Designing a minibinder for a CENP-V/GFA domain-containing protein

The binder covers a patch of strands and loops that brings together stretches from the beginning, middle and end of the target's chain. The target is a CENP-V/GFA domain-containing protein from Alphaproteobacteria, possibly just one domain of it, and the binder is a helical protein of 91 residues. All structures and outcomes here are predictions, with no measured affinities behind them.

Target sequence: MTTSTHILRPAGYCHCGAVQVDLELSKAPDELRLRACQCGFCRPRGVRTIADSEGRAIIRASGPGALNRYRFGLRLADYLLCANCGTYVAAVQPDERPIAVVNVGGLGVPEFEGREPEPVNYANETPDERLARRRSYWMPIDIVHPATSGKAA

Starting binder sequence: SLEGMSFEEQLEAMKKEAEYYLKNGLKEFEGMLQKLYNEFMSTRREYKEAKKRGASKEEIEVLREDLIFYIEMLSGQIERIKREQARRAAQ

Folding the sequences together gives this model.
Amino acid sequence: MTTSTHILRPAGYCHCGAVQVDLELSKAPDELRLRACQCGFCRPRGVRTIADSEGRAIIRASGPGALNRYRFGLRLADYLLCANCGTYVAAVQPDERPIAVVNVGGLGVPEFEGREPEPVNYANETPDERLARRRSYWMPIDIVHPATSGKAA
Amino acid sequence: SLEGMSFEEQLEAMKKEAEYYLKNGLKEFEGMLQKLYNEFMSTRREYKEAKKRGASKEEIEVLREDLIFYIEMLSGQIERIKREQARRAAQ
């Protein structure tokens, strides 16, 4: 089980604040790879992501409808967008134990600002290769919202 | 900070801090802060009522967990406001 040594709470939030993200990291932010995927979704949007397979992310959504899930390409991940302001928050491989990569650029996480990201290109991966890479790198994630918020709606 | 307080003290402290920033914060952040504050206060009211009527431990725990969630969200929203106020003061 992972033991976090660097707690960012909150690490960042979407533009409108309806979605907030905590990061529990196993190493210092400057020791994590900051990646800029060059795909047609990520490149034009300036996406900059991190993960830490020994860490954990917590996404706090103001209600069960506060996040839209978008799929494209091989459709192996849900890209989480704030339903109100459109901020891309994280990509999640859904499962009983979901794993994610976090868009620290879109969330405005200060600990990652000013760094040059590593450009990466995954276009030639098979589905199996993509899943294997993600299982080795992406981080455990919890998406939480209030249990009673749906009652008031 | 809220560490070291009883849960009920944390609820009261968060109420006061959120009210302060609703009055003294930034206009462009007011909408989301107000929404979260309203949800917090509604849940806090339910929690107090449930305790008074002797509701099940399970019902009280759900409400307590929601209140912890709202404390975290309000704290983060307030931190967002404070960071922007500091940024503007430095200009």
């Amino acid at each position: 089980m992972t033991t976090s040594t660097h707690i960012l709470r909150p690490a960042g939030y979407c533009h409108c604040g309806a979605v907030q993200v905590d990061l529990e990291l196993s190493k210092a932010p400057d020791e994590l790879r900051l990646r800029a995927c060059q795909c047609g979704f990520c490149r034009p949007r300036g996406v900059r992501t991190i993960a830490d397979s020994e860490g954990r992310a917590i996404i706090r959504a103001s209600g069960p409808g506060a996040l839209n899930r978008y799929r494209f390409g091989l459709r192996l991940a849900d890209y989480l967008l704030c339903a109100n302001c459109g901020t891309y928050v994280a990509a999640v491989q859904p499962d009983e134990r979901p794993i994610a990569v976090v868009n620290v650029g879109g969330l405005g996480v200060p600990e990652f600002e000013g760094r040059e990201p590593e450009p990466v290109n995954y276009a030639n991966e098979t589905p199996d290769e993509r899943l294997a890479r993600r299982r080795s790198y992406w981080m455990p994630i919890d998406i939480v919202h209030p249990a009673t918020s749906g009652k008031a709606a | 900070s809220l560490e070291g307080m009883s849960f009920e003290e944390q609820l009261e402290a968060m109420k006061k801090e959120a009210e302060y920033y609703l009055k003294n914060g930034l206009k462009e952040f007011e909408g989301m802060l107000q929404k979260l504050y309203n949800e917090f206060m509604s849940t806090r009211r339910e929690y107090k009522e449930a305790k008074k009527r002797g509701a099940s431990k399970e019902e009280i725990e759900v409400l307590r967990e929601d209140l912890i969630f709202y404390i975290e969200m309000l704290s983060g929203q307030i931190e967002r406001i404070k960071r922007e106020q500091a940024r503007r003061a430095a200009q």

Each candidate changes the reference, meaning the best design so far, and is compared with it. Changed residues always belong to the binder.

1. Problem: What do Asp66→Glu and Arg83→His, both in helix 3, do? Solution: They are predicted to impair binding, so the starting design remains the reference. Asp66 lies against target Pro146, Ala147 and Thr148, hydrogen-bonding to the latter two. The longer Glu trades this for a salt bridge with target Lys151, perhaps a poor exchange. His83 loses arginine's faint contacts, and binder Met73 loses its backbone hydrogen bond to target Gln20.

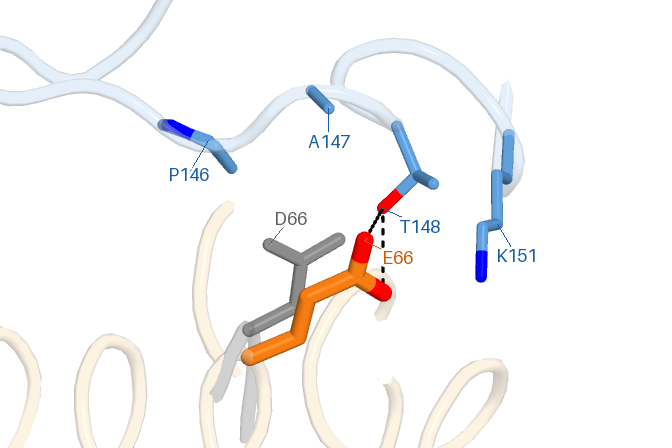
Asp66→Glu beside target Pro146, Ala147, Thr148 and Lys151, with the old side chain gray, the new one orange and target residues blue. In every panel, a dashed line is a polar contact in that particular model; only those that persist from model to model count as bonds in the text.

2. Problem: How do Asp66→Tyr, Phe69→Leu and Arg83→Glu fare in helix 3? Solution: The modelled interaction gets much weaker, with no reliable bound arrangement, and the candidate is dropped. In the reference, Phe69 rests against target Arg60 and Val144 through Pro146. Leu offers less surface there, while bulky Tyr may not fit Asp66's place along the neighboring loop.

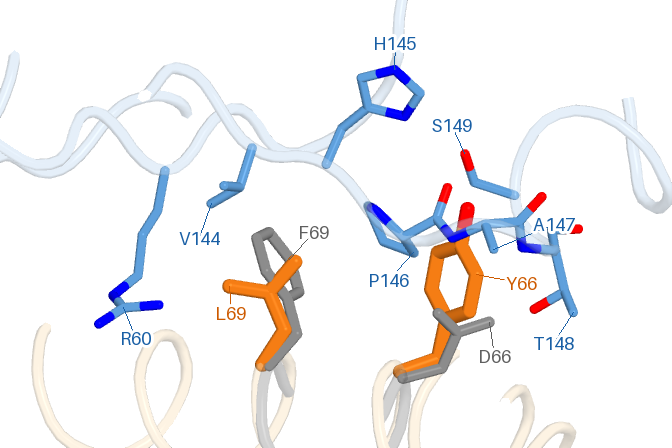
Phe69→Leu and Asp66→Tyr, overlaid on the reference pose, near target Arg60 and Val144 through Ser149.

3. Problem: What follows from Tyr70→Lys and Met73→Gln in helix 3? Solution: The pair is computed to be strongly unfavorable and is discarded. Tyr70 normally meets target Pro146, while Met73 lies across target Gln20, Arg60 and Ser62. More polar replacements may cover these surfaces poorly, but the candidate's placement is too uncertain to tell.

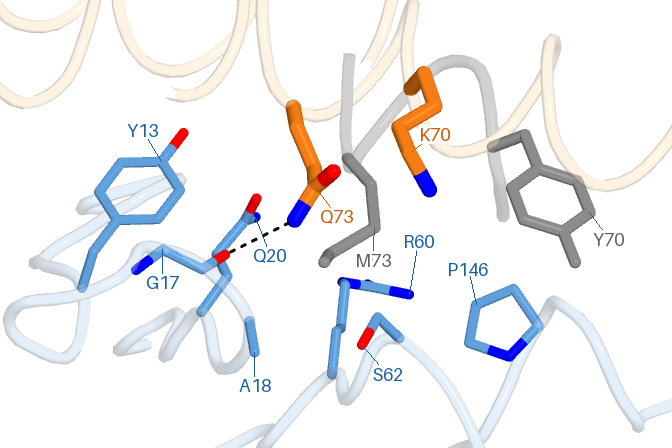
Met73→Gln and Tyr70→Lys near target Gln20, Arg60, Ser62 and Pro146.

4. Problem: What if Met73→Gln comes with Met32→Asn in helix 2? Solution: This is expected to reduce affinity greatly, and the reference stays. Asn32 hydrogen-bonds to the backbone of target Gly17 but loses methionine's contact with Ala18. Gln73 adds a hydrogen bond to target Gln20 but leaves Arg60 and Ser62. The new bonds apparently do not repay the lost packing.

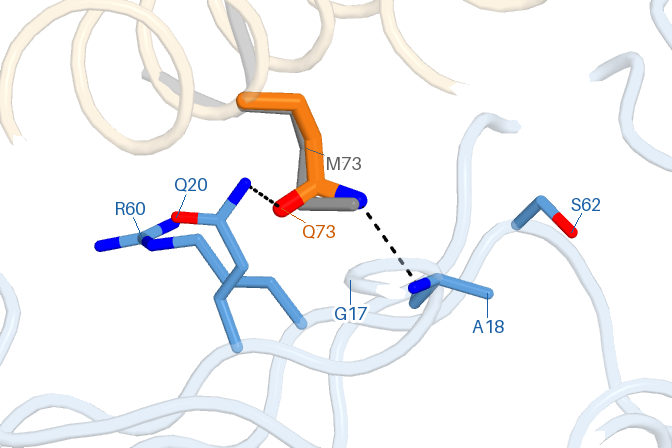
Met73→Gln beside target Gln20, Arg60 and Ser62.

5. Problem: What about Glu39→Asn in helix 2 with Met73→Tyr in helix 3? Solution: Binding is predicted to be severely impaired, and neither change is kept. Glu39 only grazes target Ser62, whereas Met73 is central to the interface. A rigid, hydroxyl-bearing ring may suit that site less than flexible methionine, though no dependable model of the complex emerges.

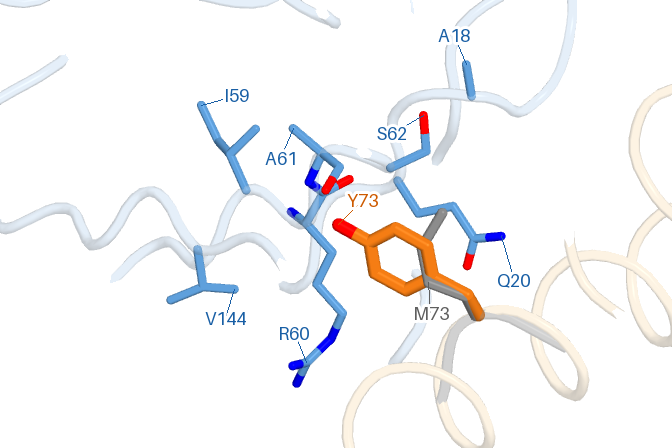
Met73→Tyr, overlaid on the reference pose, near target Gln20, Arg60 and Ser62.

6. Problem: How does helix 2 respond to Leu36→Gly and Thr43→Val? Solution: The modelled interaction gets weaker, so the reference is unchanged. Gly36 loses leucine's light touch on target Ser62, and Val43 brushes target Thr148 as threonine does. These contacts explain little; glycine may instead destabilize the helix.

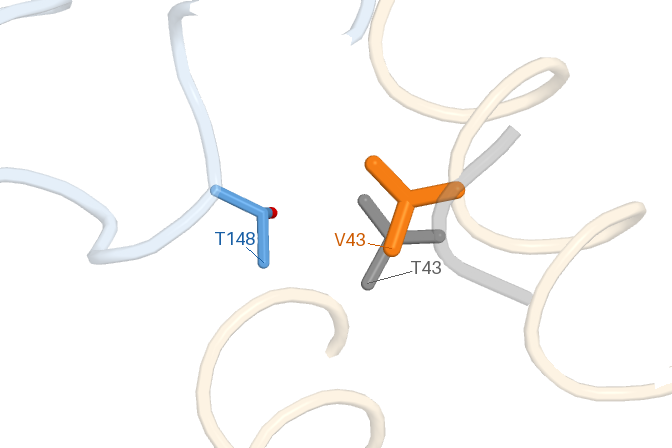
Thr43→Val beside target Thr148.

7. Problem: What comes of Glu39→Leu in helix 2 and Phe69→Ile in helix 3? Solution: The pair is expected to enhance affinity and becomes the reference. Leu39 still only grazes target Ser62, now without a charge. Ile69 keeps target His145 and Pro146 but gives up Arg60 and Val144. Binder Met73 gains target Ala61, and the backbone of binder Gly76 hydrogen-bonds to target Tyr13, suggesting that helix 3 settles more closely.

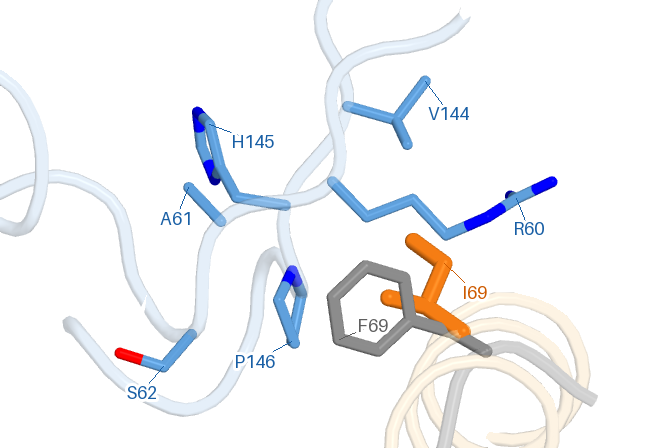
Phe69→Ile beside target Arg60, Val144, His145 and Pro146.

8. Problem: What do Ile69→Phe and Gln77→Asn do in helix 3? Solution: They are computed to be highly unfavorable and are not kept. Phe69 regains target Arg60 and Val144 and adds Ala61, while Asn77 exchanges glutamine's light contacts for a hydrogen bond to target Gly17's backbone. However, binder Met73 loses Ala61, and binder Glu79 and Arg83 lose target Pro10. Local gains may come at the expense of the helix's overall fit.

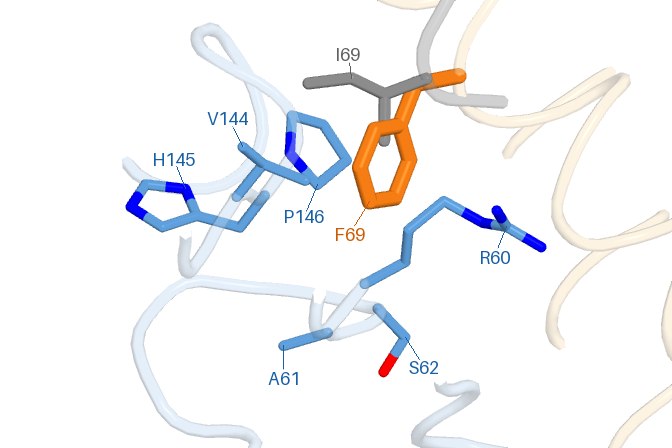
Ile69→Phe beside target Arg60, Ala61 and Val144 through Pro146.

9. Problem: How do Met32→Asp and Leu36→Asn fare in helix 2? Solution: The modelled interaction becomes far weaker, and the reference stands. Met32 covers target Cys16, Gly17 and Ala18, but Asp reaches only Cys16. Asn36 loses leucine's slight contact with target Gln20, and binder Gly76 loses its bond to target Tyr13. Short polar groups may be costly to shield from water here.

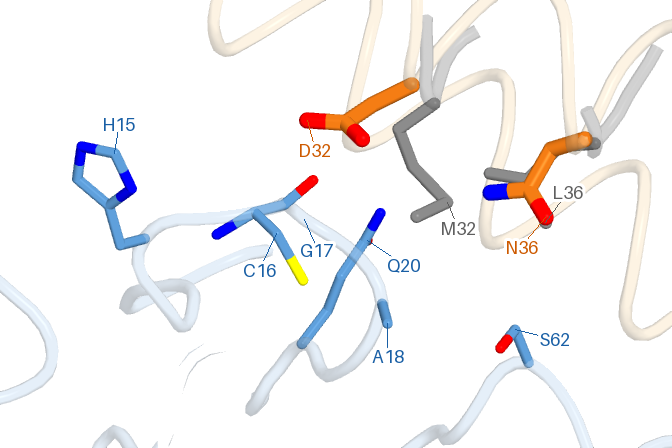
Met32→Asp and Leu36→Asn near target Cys16, Gly17, Ala18, Gln20 and Ser62.

10. Problem: What is the effect of Met73→Phe and Glu79→Ala in helix 3? Solution: They are predicted to impair binding and are set aside. Phe73 retains methionine's contacts and adds target Ala18, while Ala79 still meets target Pro10. Yet binder Asp66 loses packing with target Thr148, and the Gly76 bond to target Tyr13 disappears. The ring may shift the helix.

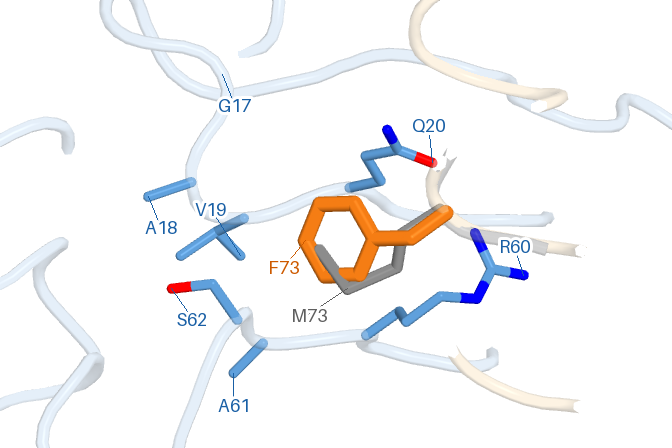
Met73→Phe beside target Ala18, Gln20, Arg60, Ala61 and Ser62.

11. Problem: What happens with Met32→Ala in helix 2, plus Asp66→Asn and Glu79→Leu in helix 3? Solution: The combination is computed to be favorable and becomes the reference. Asn66 keeps target Pro146 and the hydrogen bond to Ala147's backbone, but releases Thr148. Ala32 and Leu79 only skim the target, near Cys16 and Pro10 respectively. Binder Glu46 gains a hydrogen bond to target Ser149 and Met73 reaches target Ala18, although binder Gly76 and Arg83 lose hydrogen bonds. Shedding charge at the interface may help, but no single change can be credited.

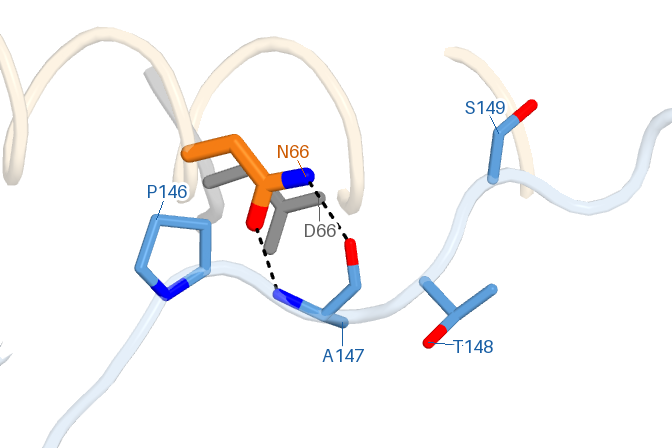
Asp66→Asn beside target Pro146, Ala147 and Thr148.

12. Problem: What about Leu39→Met in helix 2, with Met73→Arg and Arg83→His in helix 3? Solution: Affinity is expected to fall sharply, and the candidate, which cannot be placed reliably, is dropped. Leu39 and Arg83 make only marginal contacts in the reference. Arg73 is the likelier cause, since it would put a positive charge into methionine's close-packed site beside target Arg60.

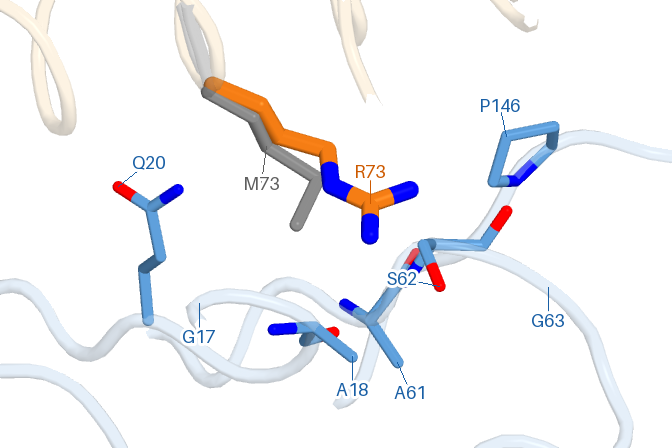
Met73→Arg, overlaid on the reference pose, near target Ala18, Gln20, Ala61 and Ser62.

13. Problem: How do Leu36→Thr and Glu49→Asp in helix 2 combine with Arg80→Lys in helix 3? Solution: The modelled interaction weakens greatly, so the reference holds. Like arginine, Lys80 lies against target Tyr13 and hydrogen-bonds to His15's backbone. Thr36 loses leucine's glancing contacts, position 49 stays clear of the target, and binder Glu46 loses its bond to target Ser149. These differences hardly explain so large an effect, though Thr and Asp are poorer helix formers.

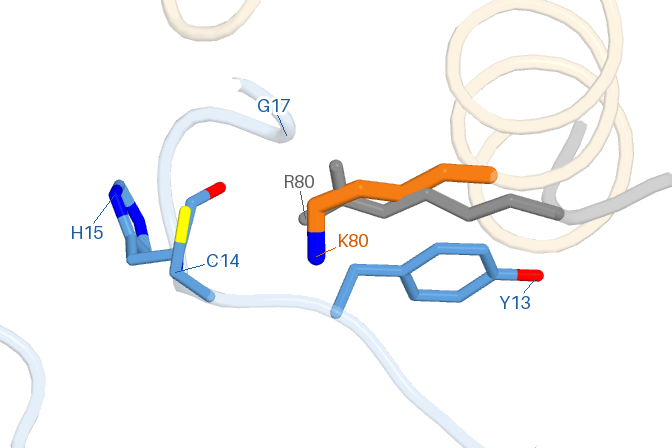
Arg80→Lys beside target Tyr13, Cys14 and His15.

14. Problem: What do Tyr70→Lys, Glu72→Lys and Met73→Arg do in helix 3? Solution: They are computed to be very unfavorable, yield no trustworthy complex, and are discarded. In the reference, Tyr70 meets target Pro146 and hydrogen-bonds to Ser62's backbone, while Glu72 forms salt bridges with target Arg9 and Arg60. Those arginines would plausibly repel the new positive cluster, which also replaces Met73's packing.

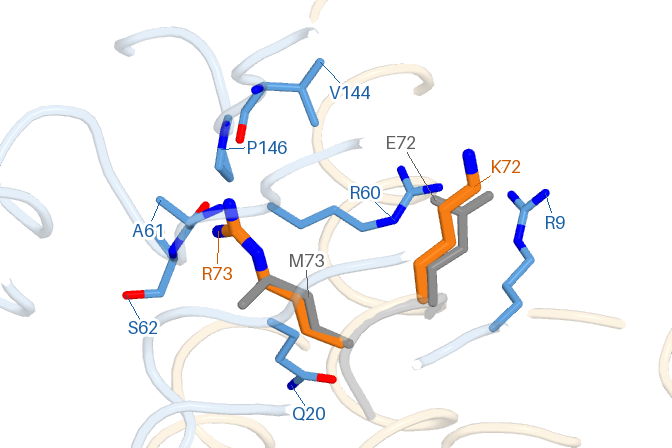
Met73→Arg and Glu72→Lys, overlaid on the reference pose, near target Arg9, Gln20 and Arg60.

15. Problem: What follows from Gly31→Asp in helix 2 and Glu72→Ile in helix 3? Solution: The pair is predicted to improve binding and becomes the reference. Ile72 gives up the salt bridges but stays against target Arg60, whose hydrocarbon stem can suit a nonpolar neighbor. Binder Ile69 gains target Val144, Gly76 regains its bond to target Tyr13, and Arg80 adds one to target Cys14's backbone, while Met73 leaves target Ala18. Position 31 makes no lasting target contact, but replacing glycine may steady the helix.

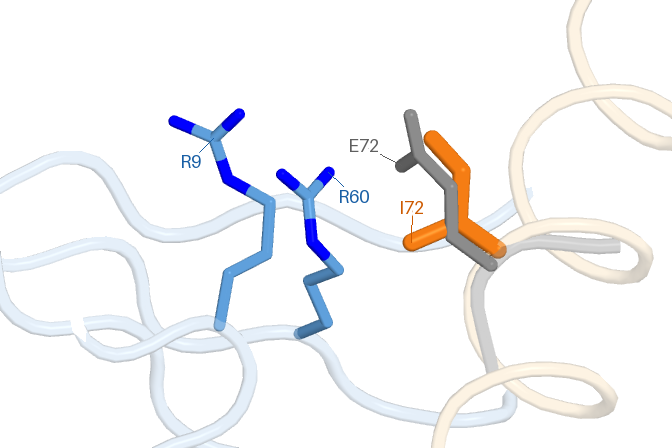
Glu72→Ile beside target Arg9 and Arg60.

16. Problem: How do Phe7→Leu in helix 1 and Glu58→Lys in helix 3 fare? Solution: Predicted binding is essentially unchanged, and the reference is retained. Neither position has a persistent target contact before or after, which probably explains why even a charge reversal matters so little.

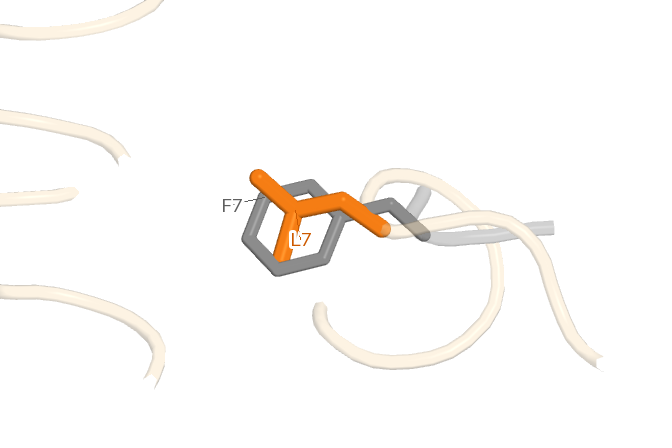
Phe7→Leu, with no target residue near enough to draw.

17. Problem: What comes of Ala32→Thr in helix 2 and Asn66→Met in helix 3? Solution: They are expected to reduce affinity steeply and are not kept. Methionine's side chain cannot replace Asn66's hydrogen bond to target Ala147's backbone, and polar, branched Thr may sit poorly beside target Cys16 and Gly17. Both ideas are tentative because the binder's position is uncertain.

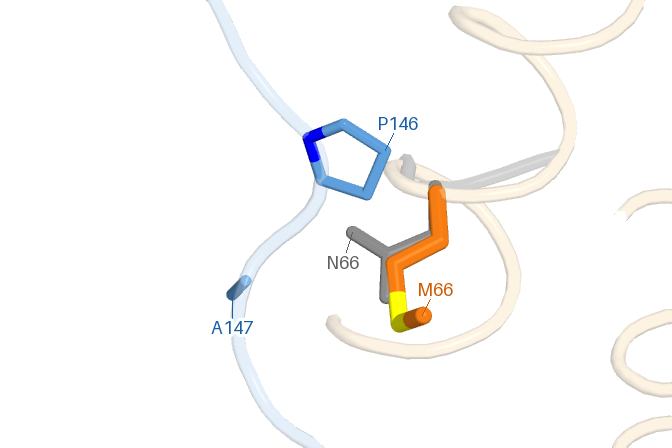
Asn66→Met, overlaid on the reference pose, near target Pro146 and Ala147.

18. Problem: What do Asn66→Gln and Arg80→Tyr do in helix 3? Solution: The modelled interaction gets much weaker, and the reference stays. Gln66 preserves asparagine's contacts. Tyr80 keeps target Tyr13, adds Pro10, Gly12 and Pro110, and hydrogen-bonds to Gly108's backbone, but abandons the backbone of Cys14 and His15. Binder Gly76 also loses its bond to Tyr13. The broader contact seems a poor substitute for arginine's grip on that loop.

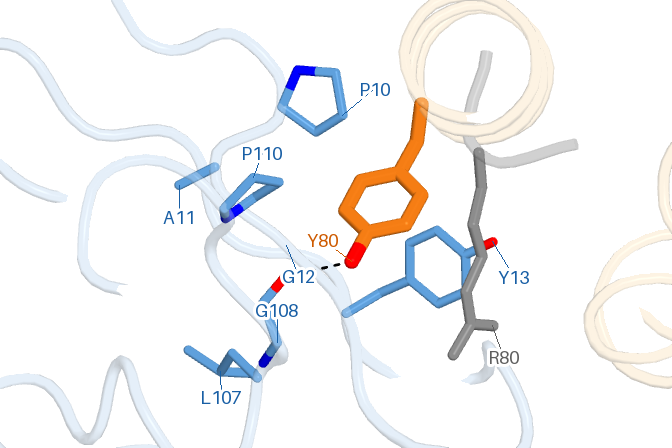
Arg80→Tyr near target Pro10, Gly12, Tyr13, Gly108 and Pro110.

The best design is candidate 15, which carries Gly31→Asp, Met32→Ala, Glu39→Leu, Asp66→Asn, Phe69→Ile, Glu72→Ile and Glu79→Leu. It is predicted to bind far better than the starting design, and its interface is modelled with confidence.

Final binder sequence: SLEGMSFEEQLEAMKKEAEYYLKNGLKEFEDALQKLYNLFMSTRREYKEAKKRGASKEEIEVLRENLIIYIIMLSGQILRIKREQARRAAQ

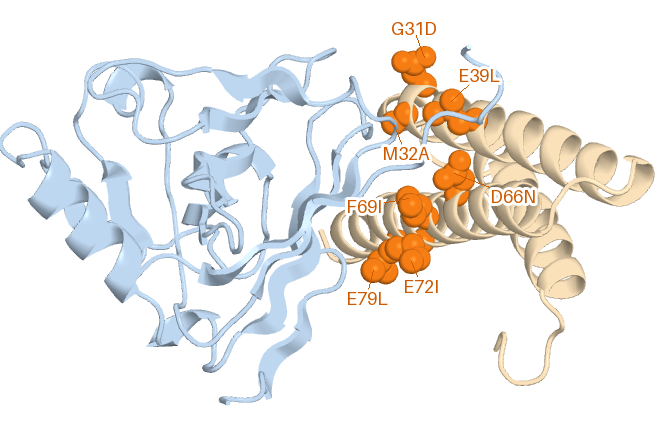
The whole final complex, with the target pale blue, the binder pale orange and side chains that differ from the start as orange spheres.

What does this target want from a binder? Every candidate combines changes, so the preferences at single positions are inferences. The predictions favor an interface carried by helix 3, with a mostly nonpolar center: Ile69 against target Val144 through Pro146, Tyr70 against Pro146 and bonded to Ser62's backbone, Ile72 against Arg60, and flexible Met73 across Gln20 and Arg60 through Ser62. At one end they favor a short polar side chain, Asn66, bonded to target Ala147's backbone. At the other, they favor Gly76 close to target Tyr13, with Arg80 reaching the backbone of Cys14 and His15. On helix 2, they favor nonpolar residues: Ala32, Leu36 and Leu39.

The predictions argue against longer side chains at binder position 66, polar, charged or aromatic replacements for Met73, and added positive charge near target Arg9 and Arg60. They also disfavor replacing Arg80 or Leu36, or putting a polar residue at position 32. An extra hydrogen bond or salt bridge is no sure gain in these models if the surrounding fit suffers.